Substitutions in a minibinder against a bacterial DNA polymerase

The target is a bacterial DNA polymerase, or possibly one domain of it, with the sequence: MESINIDIESFSSVDLSKCGVYRYASSPDFDILLFGYSVDGGDVHVVDLCQGEEIPADIVAALSDDSVIKWSYNNNFERVSLSNYFGTWFEPGNWRCTMVWAAYLGLPRSLEDVGAVLGLEKQKLSEGKDLIRYFCVPCKPTKANGGRTRNLPGHDREKWERFKAYTGTADAVCIKLREGIRSGILSGG

The starting binder is: GVKAELKRLFAQADDRVRRYITWLVEQAALIQVYDPNADVDGLIDQLNDDQVRSIIVNVRDVTQ

Predicted structure:
């Protein structure tokens, strides 16, 4: 195992854009919902933590393994979030950010727009915004929702299955971006 | 420490890499509109050491 691409989906009542990831991930209600990964650019696997599925032990070990490079889009989000989730601080030394490379090469900042530039599944990435808003951000309590402030998989199983499919697609886009960077196609400009 | 290291990387960098470090530092400081004339050294002092280490790693990855 030389590298792993990681993409997580999480919930927190803290506003990420206002407060940053350190406060977001340390909230008492912080939770990781889905863990998407790919070993050495291979098949994408999505672990449904909400159903009690477990991240494989060799993948958990890889997070602390200095010989393994951890790739993700906006990588500090995954690194800090997973550090809080596992209660073990992952140092940045072998964590790499595909968003930093996209910015260095002059590509768009959003994963959706990067996917469009690379000719990848833009429609599935657009649907992800609505699903993130539904599962990852607090909702307003209403009479119709019984006063709840958070949507769980059981509140809409169809949306949950689409959200798992979205997570796999997002990780696949990150893999394609990294492959373009590694091959020199994108850095050659 | 790590803040001094990032300030040294910024001071020694060419124009492209300096703009790039500025962008990363502003993003880490939650500045939403990029300002190429920011006080980068002052912003670095506002960050925590973990943020600074992450920035150094990513700067070196794209420049080496």
């Amino acid at each position: 195992m030389e590298s792993i691409n990681i993409d997580i989906e999480s919930f927190s009542s803290v506003d990420l854009s206002k407060c940053g990831v350190y406060r977001y991930a340390s909230s008492p209600d912080f939770d990781i919902l889905l863990f998407g990964y790919s070993v050495d650019g291979g098949d994408v696997h999505v672990v449904d933590l909400c159903q009690g599925e477990e991240i494989p032990a060799d993948i958990v070990a890889a997070l602390s393994d200095d010989s393994v490079i951890k790739w993700s889009y906006n990588n500090n989000f995954e690194r800090v979030s997973l550090s809080n989730y596992f209660g073990t601080w992952f140092e940045p030394g072998n964590w790499r950010c595909t968003m930093v490379w996209a910015a260095y090469l002059g590509l768009p900042r959003s994963l959706e727009d990067v996917g469009a530039v690379l000719g990848l599944e833009k429609q599935k990435l657009s649907e992800g915004k609505d699903l993130i808003r539904y599962f990852c951000v607090p909702c307003k309590p209403t009479k119709a929702n019984g006063g709840r402030t958070r949507n769980l998989p059981g509140h809409d199983r169809e949306k949950w299955e689409r959200f798992k499919a979205y997570t796999g697609t997002a990780d696949a886009v990150c893999i394609k971006l990294r492959e373009g960077i590694r091959s020199g196609i994108l850095s050659g400009g | 420490g790590v803040k001094a290291e990032l300030k040294r990387l910024f001071a020694q960098a060419d124009d492209r890499v300096r703009r790039y470090i500025t962008w990363l530092v502003e993003q880490a400081a939650l500045i939403q509109v990029y300002d190429p004339n920011a006080d980068v050294d002052g912003l670095i002092d506002q960050l925590n050491d973990d943020q600074v280490r992450s920035i150094i790693v990513n700067v070196r990855d794209v420049t080496q």

All structures and binding outcomes here are computed, and none has been checked by experiment.

The first variant puts arginine in place of the binder's Gln27, which only grazes target Met99 and Arg109, and aspartate in place of Asn58, which rests on target Val100 and hydrogen-bonds to the Cys97 backbone. Its predicted effect is to improve binding, so it becomes the baseline, the design to beat. Arg27 hydrogen-bonds to target Asn74, while Asp58 keeps only the Val100 contact. The new bond may explain the gain, but the substitutions are not separated here.

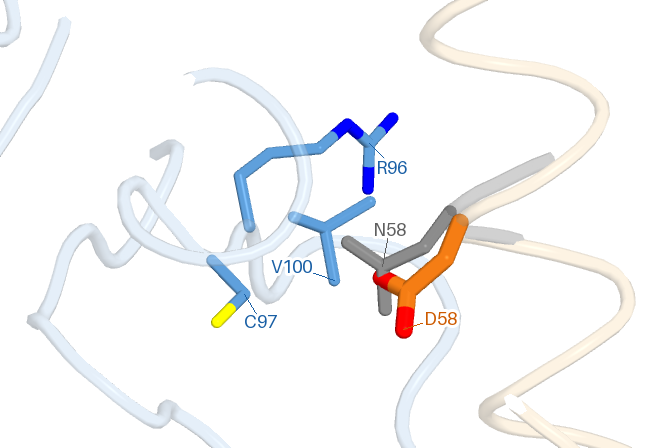
Aspartate in place of Asn58 near target Arg96, Cys97 and Val100, with the old side chain gray, the new one orange and target residues blue. Dashes in these pictures mark polar contacts in a single prediction; the description keeps to bonds found in a majority of the models.

Next comes arginine in place of Leu30, a loop residue lying against target Cys19 and Gly20. This yields a tighter predicted binder and is carried forward. Arg30 keeps that packing and hydrogen-bonds to the target's Lys18 backbone, although binder Asp61 loses its bond to target Trp101. Arginine probably suits this spot because its aliphatic stem can stand in for leucine while its tip donates a hydrogen bond.

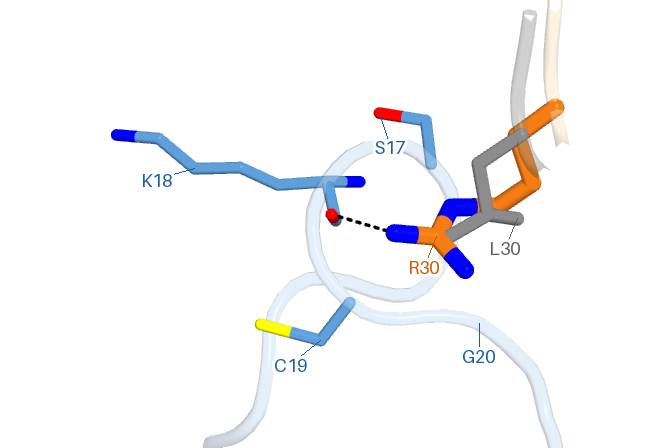
Arginine in place of Leu30, beside target Ser17, Lys18, Cys19 and Gly20.

Arginine in place of Tyr20, which packs against target Val100 and Tyr104, is paired with leucine in place of Ser54, which hydrogen-bonds to target Asn76 and touches Pro92. Together they sharply reduce predicted binding, and the complex cannot be placed reliably. Either a charge on a hydrophobic patch or bulk at a small polar site could be responsible.

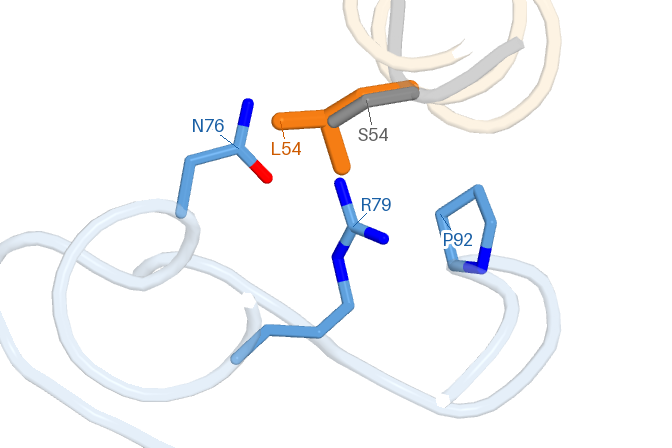
Leucine in place of Ser54, laid onto the baseline pose near target Asn76, Arg79 and Pro92.

Threonine in place of Val17 alters a residue in the binder's second helix that has no steady target contact. The predicted affinity comes out far behind the baseline. Thr17 makes no steady contact either, and binder Asp61 even regains its bond to target Trp101, so the contacts do not explain the drop.

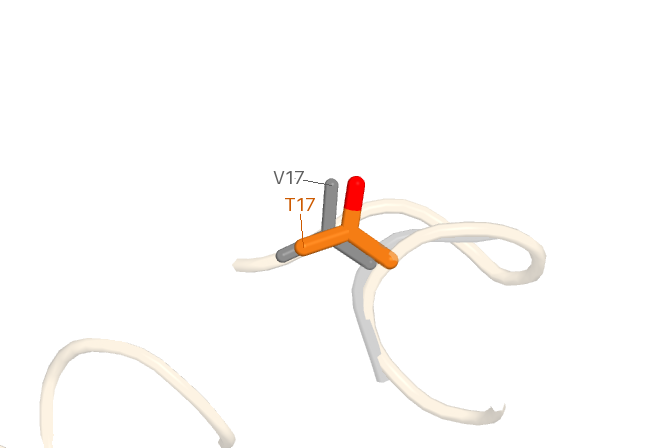
Threonine in place of Val17, with no target residue near enough to draw.

Another variant has phenylalanine in place of Arg16, which lies on target Tyr104 and hydrogen-bonds to its backbone, and histidine in place of Arg53, here touching target Pro92. Its modelled effect is to weaken binding greatly, leaving the docking uncertain. Phenylalanine cannot donate that hydrogen bond, though the shorter side chain at 53 may matter too.

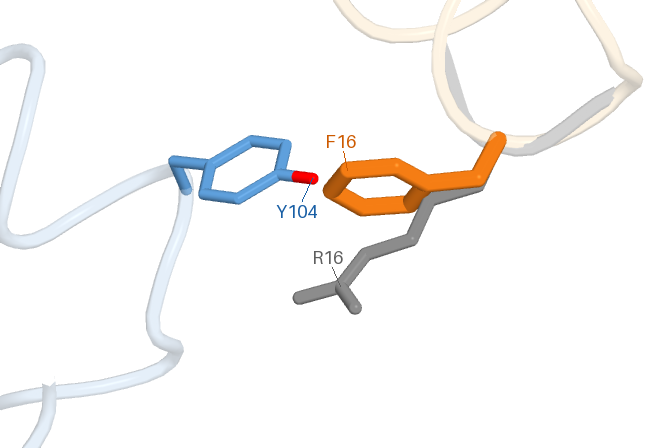
Phenylalanine in place of Arg16, laid onto the baseline pose beside target Tyr104.

Lysine in place of Leu24, which touches target Val100, comes with methionine in place of Arg27, the partner of target Asn74. The pair yields a much looser predicted binder with no dependable orientation. Both plausibly mismatch their surroundings, one bringing charge to a nonpolar contact and the other removing a hydrogen-bond donor.

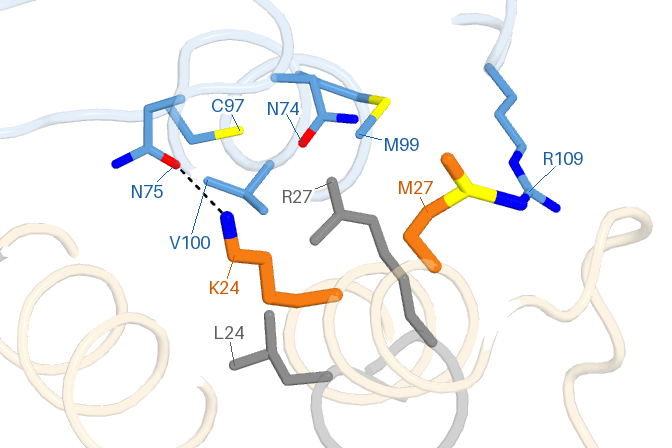
Methionine in place of Arg27 and lysine in place of Leu24, near target Asn74, Met99 and Val100.

Phenylalanine in place of Gln51, which rests on target Tyr22, is combined with glutamate in place of Asp61, which salt-bridges to target Arg96 and packs against it and Trp101. These substitutions cut predicted binding heavily, and no convincing complex emerges. Glutamate keeps the charge, so its extra length or the new ring's bulk may be at fault.

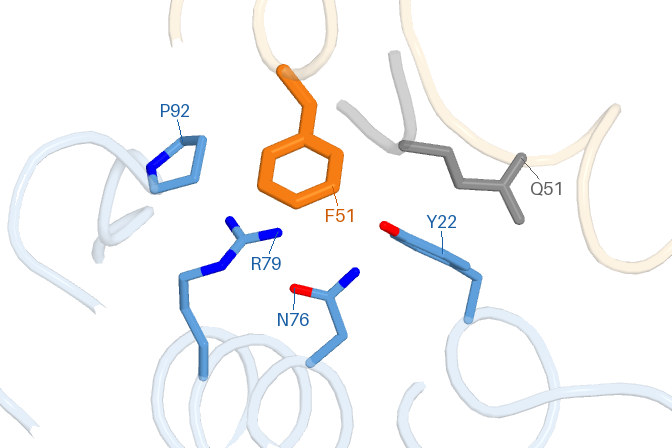
Phenylalanine in place of Gln51, laid onto the baseline pose near target Tyr22, Asn76, Arg79 and Pro92.

Leucine in place of Val62 enlarges a side chain lying against target Trp101 and Tyr104. The computed affinity falls well short of the baseline. Yet Leu62 keeps both contacts and adds target Val100, and binder Asp61 bonds to Trp101 again. The contacts give no reason for the loss, although valine's compact shape may simply fit better.

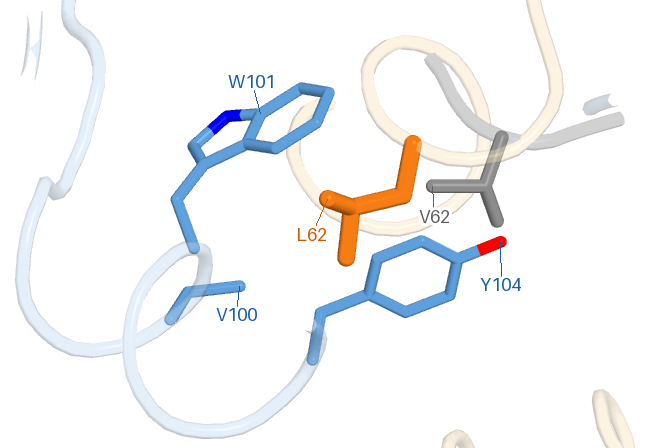
Leucine in place of Val62, against target Val100, Trp101 and Tyr104.

Binder Asp50 salt-bridges to target Arg79 and both packs against and hydrogen-bonds to Tyr22 and Trp89, despite the like charge of Glu91 nearby. Threonine in place of Asp50 is tried with alanine in place of Ser54, the partner of target Asn76. The predicted effect is a large loss of binding, with the binder's position unresolved. Removing both carboxylate and hydroxyl probably dismantles this polar network, though their shares are unknown.

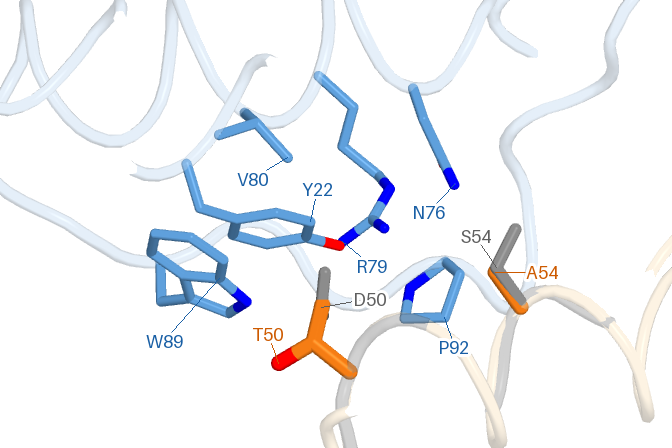
Threonine in place of Asp50 and alanine in place of Ser54, laid onto the baseline pose near target Tyr22, Asn76, Arg79 and Trp89.

Isoleucine in place of Arg27 changes only the residue bonded to target Asn74. It yields a far looser binder in the prediction, without a trustworthy binding mode. Isoleucine's side chain cannot hydrogen-bond, which suggests that hydrophobic bulk is insufficient here, even with target Met99 close by.

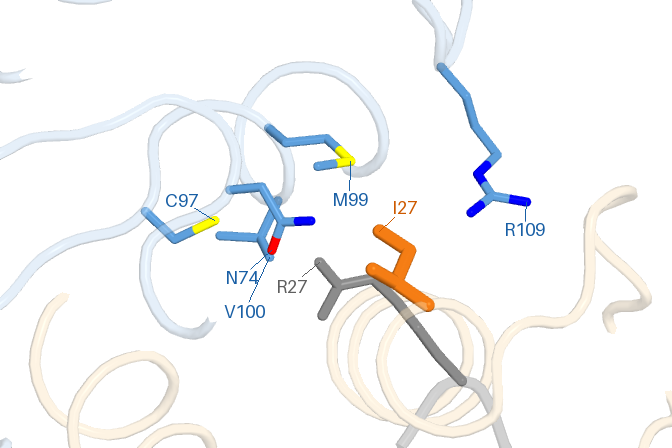
Isoleucine in place of Arg27, near target Asn74, Met99 and Val100.

Glutamine in place of Arg30, which contacts target Lys18 through Gly20, accompanies methionine in place of Val62, on target Trp101 and Tyr104. The combination strongly reduces modelled binding. Gln30 bonds to the target's Ser17 backbone instead and loses the Cys19 and Gly20 packing, while Met62 keeps valine's contacts. The lost packing is a suspect, but leucine at 62 also kept its contacts and fared poorly.

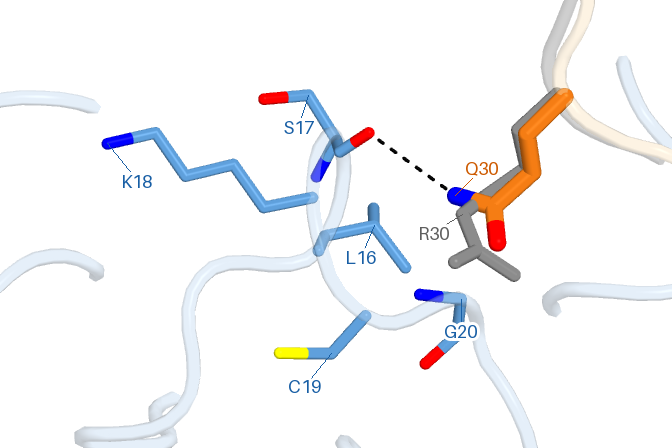
Glutamine in place of Arg30, beside target Leu16 through Gly20.

Serine in place of Arg27 offers target Asn74 a small polar side chain instead of a long one. The predicted affinity trails the baseline by a wide margin, and the pose is unreliable. Polarity alone seems inadequate, probably because serine cannot reach Asn74.

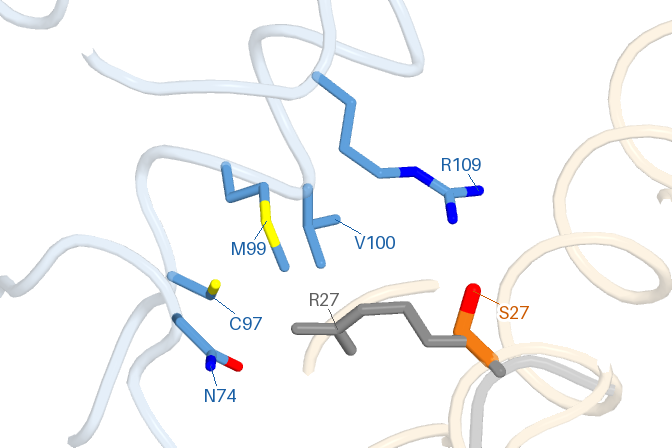
Serine in place of Arg27, near target Asn74, Cys97 and Met99.

Alanine in place of Arg30 trims the side chain that bonds to the target's Lys18 backbone and covers Cys19 and Gly20. Its computed effect is to reduce binding substantially. Ala30 only brushes target Ser17 and Lys18, supporting the idea that this position needs both reach and packing surface.

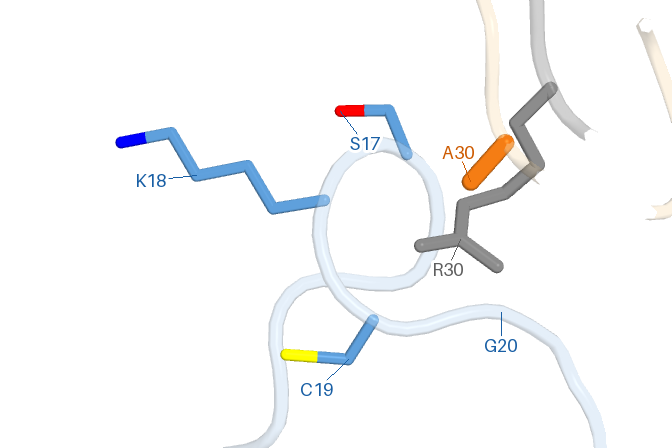
Alanine in place of Arg30, beside target Ser17 through Gly20.

Leucine in place of Tyr20 puts a smaller hydrophobe where the ring meets target Val100 and Tyr104. This yields a tighter predicted binder and becomes the baseline. Leu20 keeps both contacts while the interface shifts: binder Trp23 moves from target Val100 to Met99, Asp61 regains its bond to target Trp101, and Leu24 and Arg53 ease off target Val100 and Pro92, respectively. The smaller side chain may let the helix seat better.

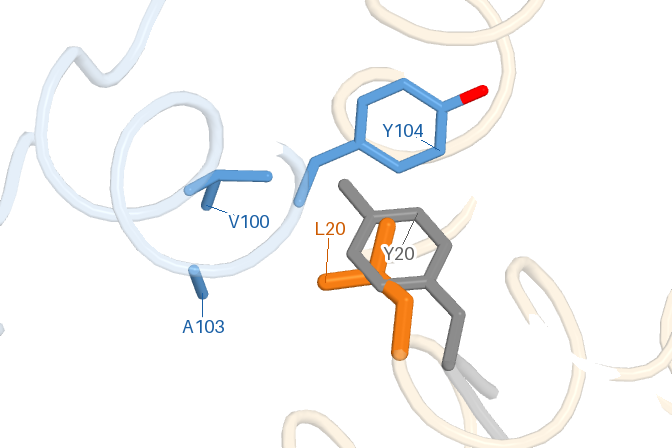
Leucine in place of Tyr20, against target Val100, Ala103 and Tyr104.

Phenylalanine in place of Leu24 enlarges a residue that now just skims target Val100. In this binder it reduces predicted binding. Phe24 does pack against target Met99 and Val100, and binder Leu20 picks up target Ala103, so added contact does not guarantee a gain. The ring may crowd the helix.

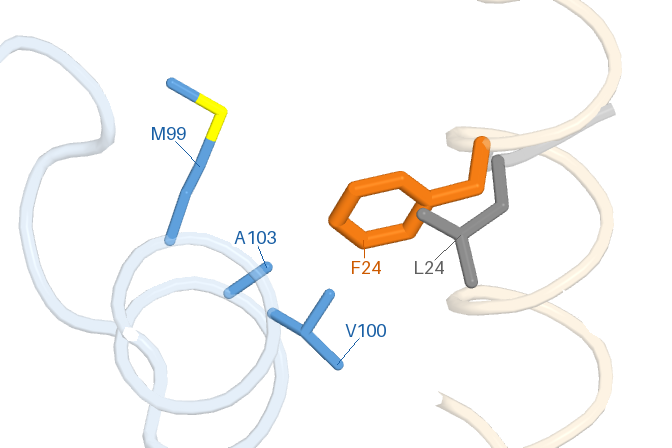
Phenylalanine in place of Leu24, near target Met99, Val100 and Ala103.

Glutamine in place of Arg16, which packs and hydrogen-bonds at target Tyr104, is paired with threonine in place of Val17, now grazing that same tyrosine. The predicted affinity comes out about even, and the baseline stays. Gln16 reproduces arginine's interactions, suggesting that the charge is dispensable. Thr17 still only grazes, and binder Thr63 gains contact with target Tyr104. Threonine's earlier penalty is not evident, perhaps because of Leu20 or Gln16.

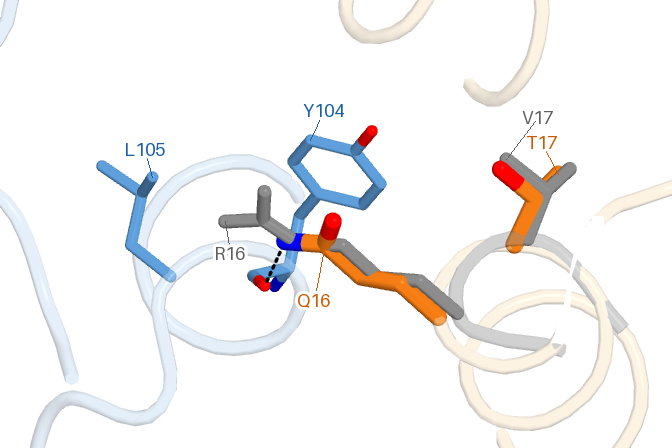
Glutamine in place of Arg16 and threonine in place of Val17, near target Tyr104 and Leu105.

Asparagine in place of Asp58, which rests on target Val100, restores the starting residue. It does essentially nothing to predicted binding, so Asp58 is retained. The bond to the target's Cys97 backbone returns, and binder Leu24 and Val57 gain packing on target Val100 and Arg96, respectively. This indifference points to Arg27 as the likelier source of the first variant's gain, although the background has changed.

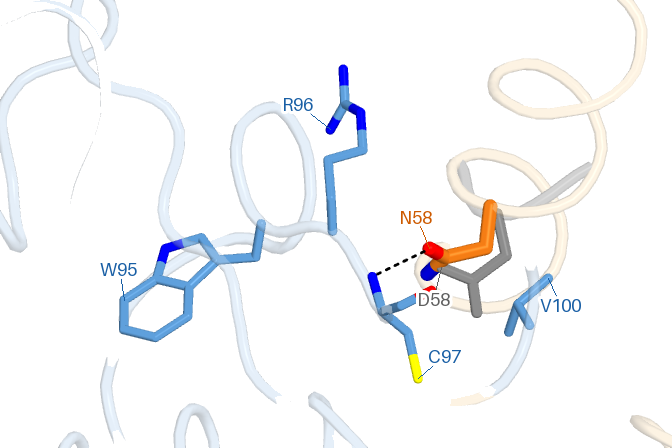
Asparagine in place of Asp58, near target Trp95, Arg96, Cys97 and Val100.

Glutamine in place of Glu26, which has no steady target contact, comes with histidine in place of Arg27, bonded to target Asn74. The pair yields a tighter predicted binder and is kept. His27 preserves the hydrogen bond and also packs on target Met99, while binder Leu24 and Arg30 gain packing on target Val100 and Gly20, respectively. A ring that both bonds and packs is an attractive explanation, but Gln26, though still without steady contact, removes a charge and may contribute.

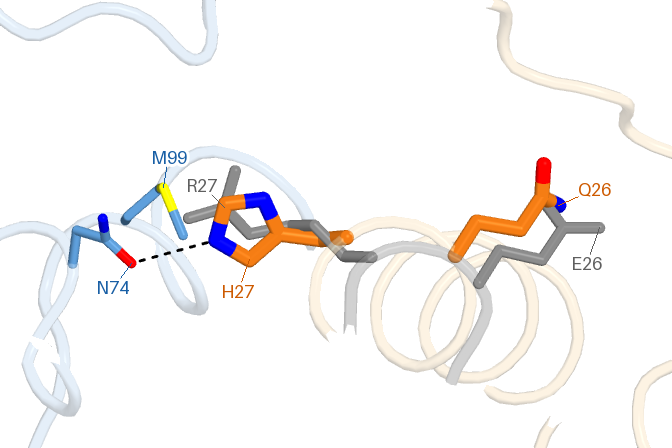
Histidine in place of Arg27 and glutamine in place of Glu26, near target Asn74 and Met99.

This variant is the best overall, with a confidently modelled interface and far better predicted binding than the start. It carries Leu20, Gln26, His27, Arg30 and Asp58, and its sequence is: GVKAELKRLFAQADDRVRRLITWLVQHAARIQVYDPNADVDGLIDQLNDDQVRSIIVDVRDVTQ

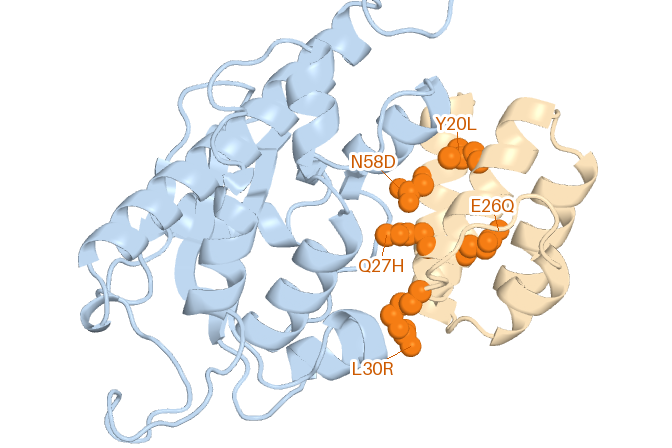
The final complex, with the target pale blue, the binder pale orange and side chains that differ from the start as orange spheres.

For the target's hydrophobic surface from Met99 to Tyr104, the predictions favor moderately sized side chains: leucine at binder positions 20 and 24 and valine at 62, alongside Trp23, which was never varied. Around that surface they favor hydrogen-bonding groups that can also pack, with histidine at 27 for target Asn74 and Met99, arginine at 30 for target Lys18 through Gly20, and arginine or glutamine at 16 for target Tyr104. Position 58 accepts aspartate or asparagine.

The favored design also keeps the polar residues of its fourth helix: Asp50 for target Tyr22, Arg79 and Trp89, Gln51 for Tyr22, Arg53 for Glu91, Ser54 for Asn76, and Asp61 for Arg96 and Trp101. These were changed only in double substitutions, so their individual importance is uncertain. The predictions argue against short or purely nonpolar side chains at 27 and 30, extra bulk at 24 and 62, and probably charge at 20 and 24.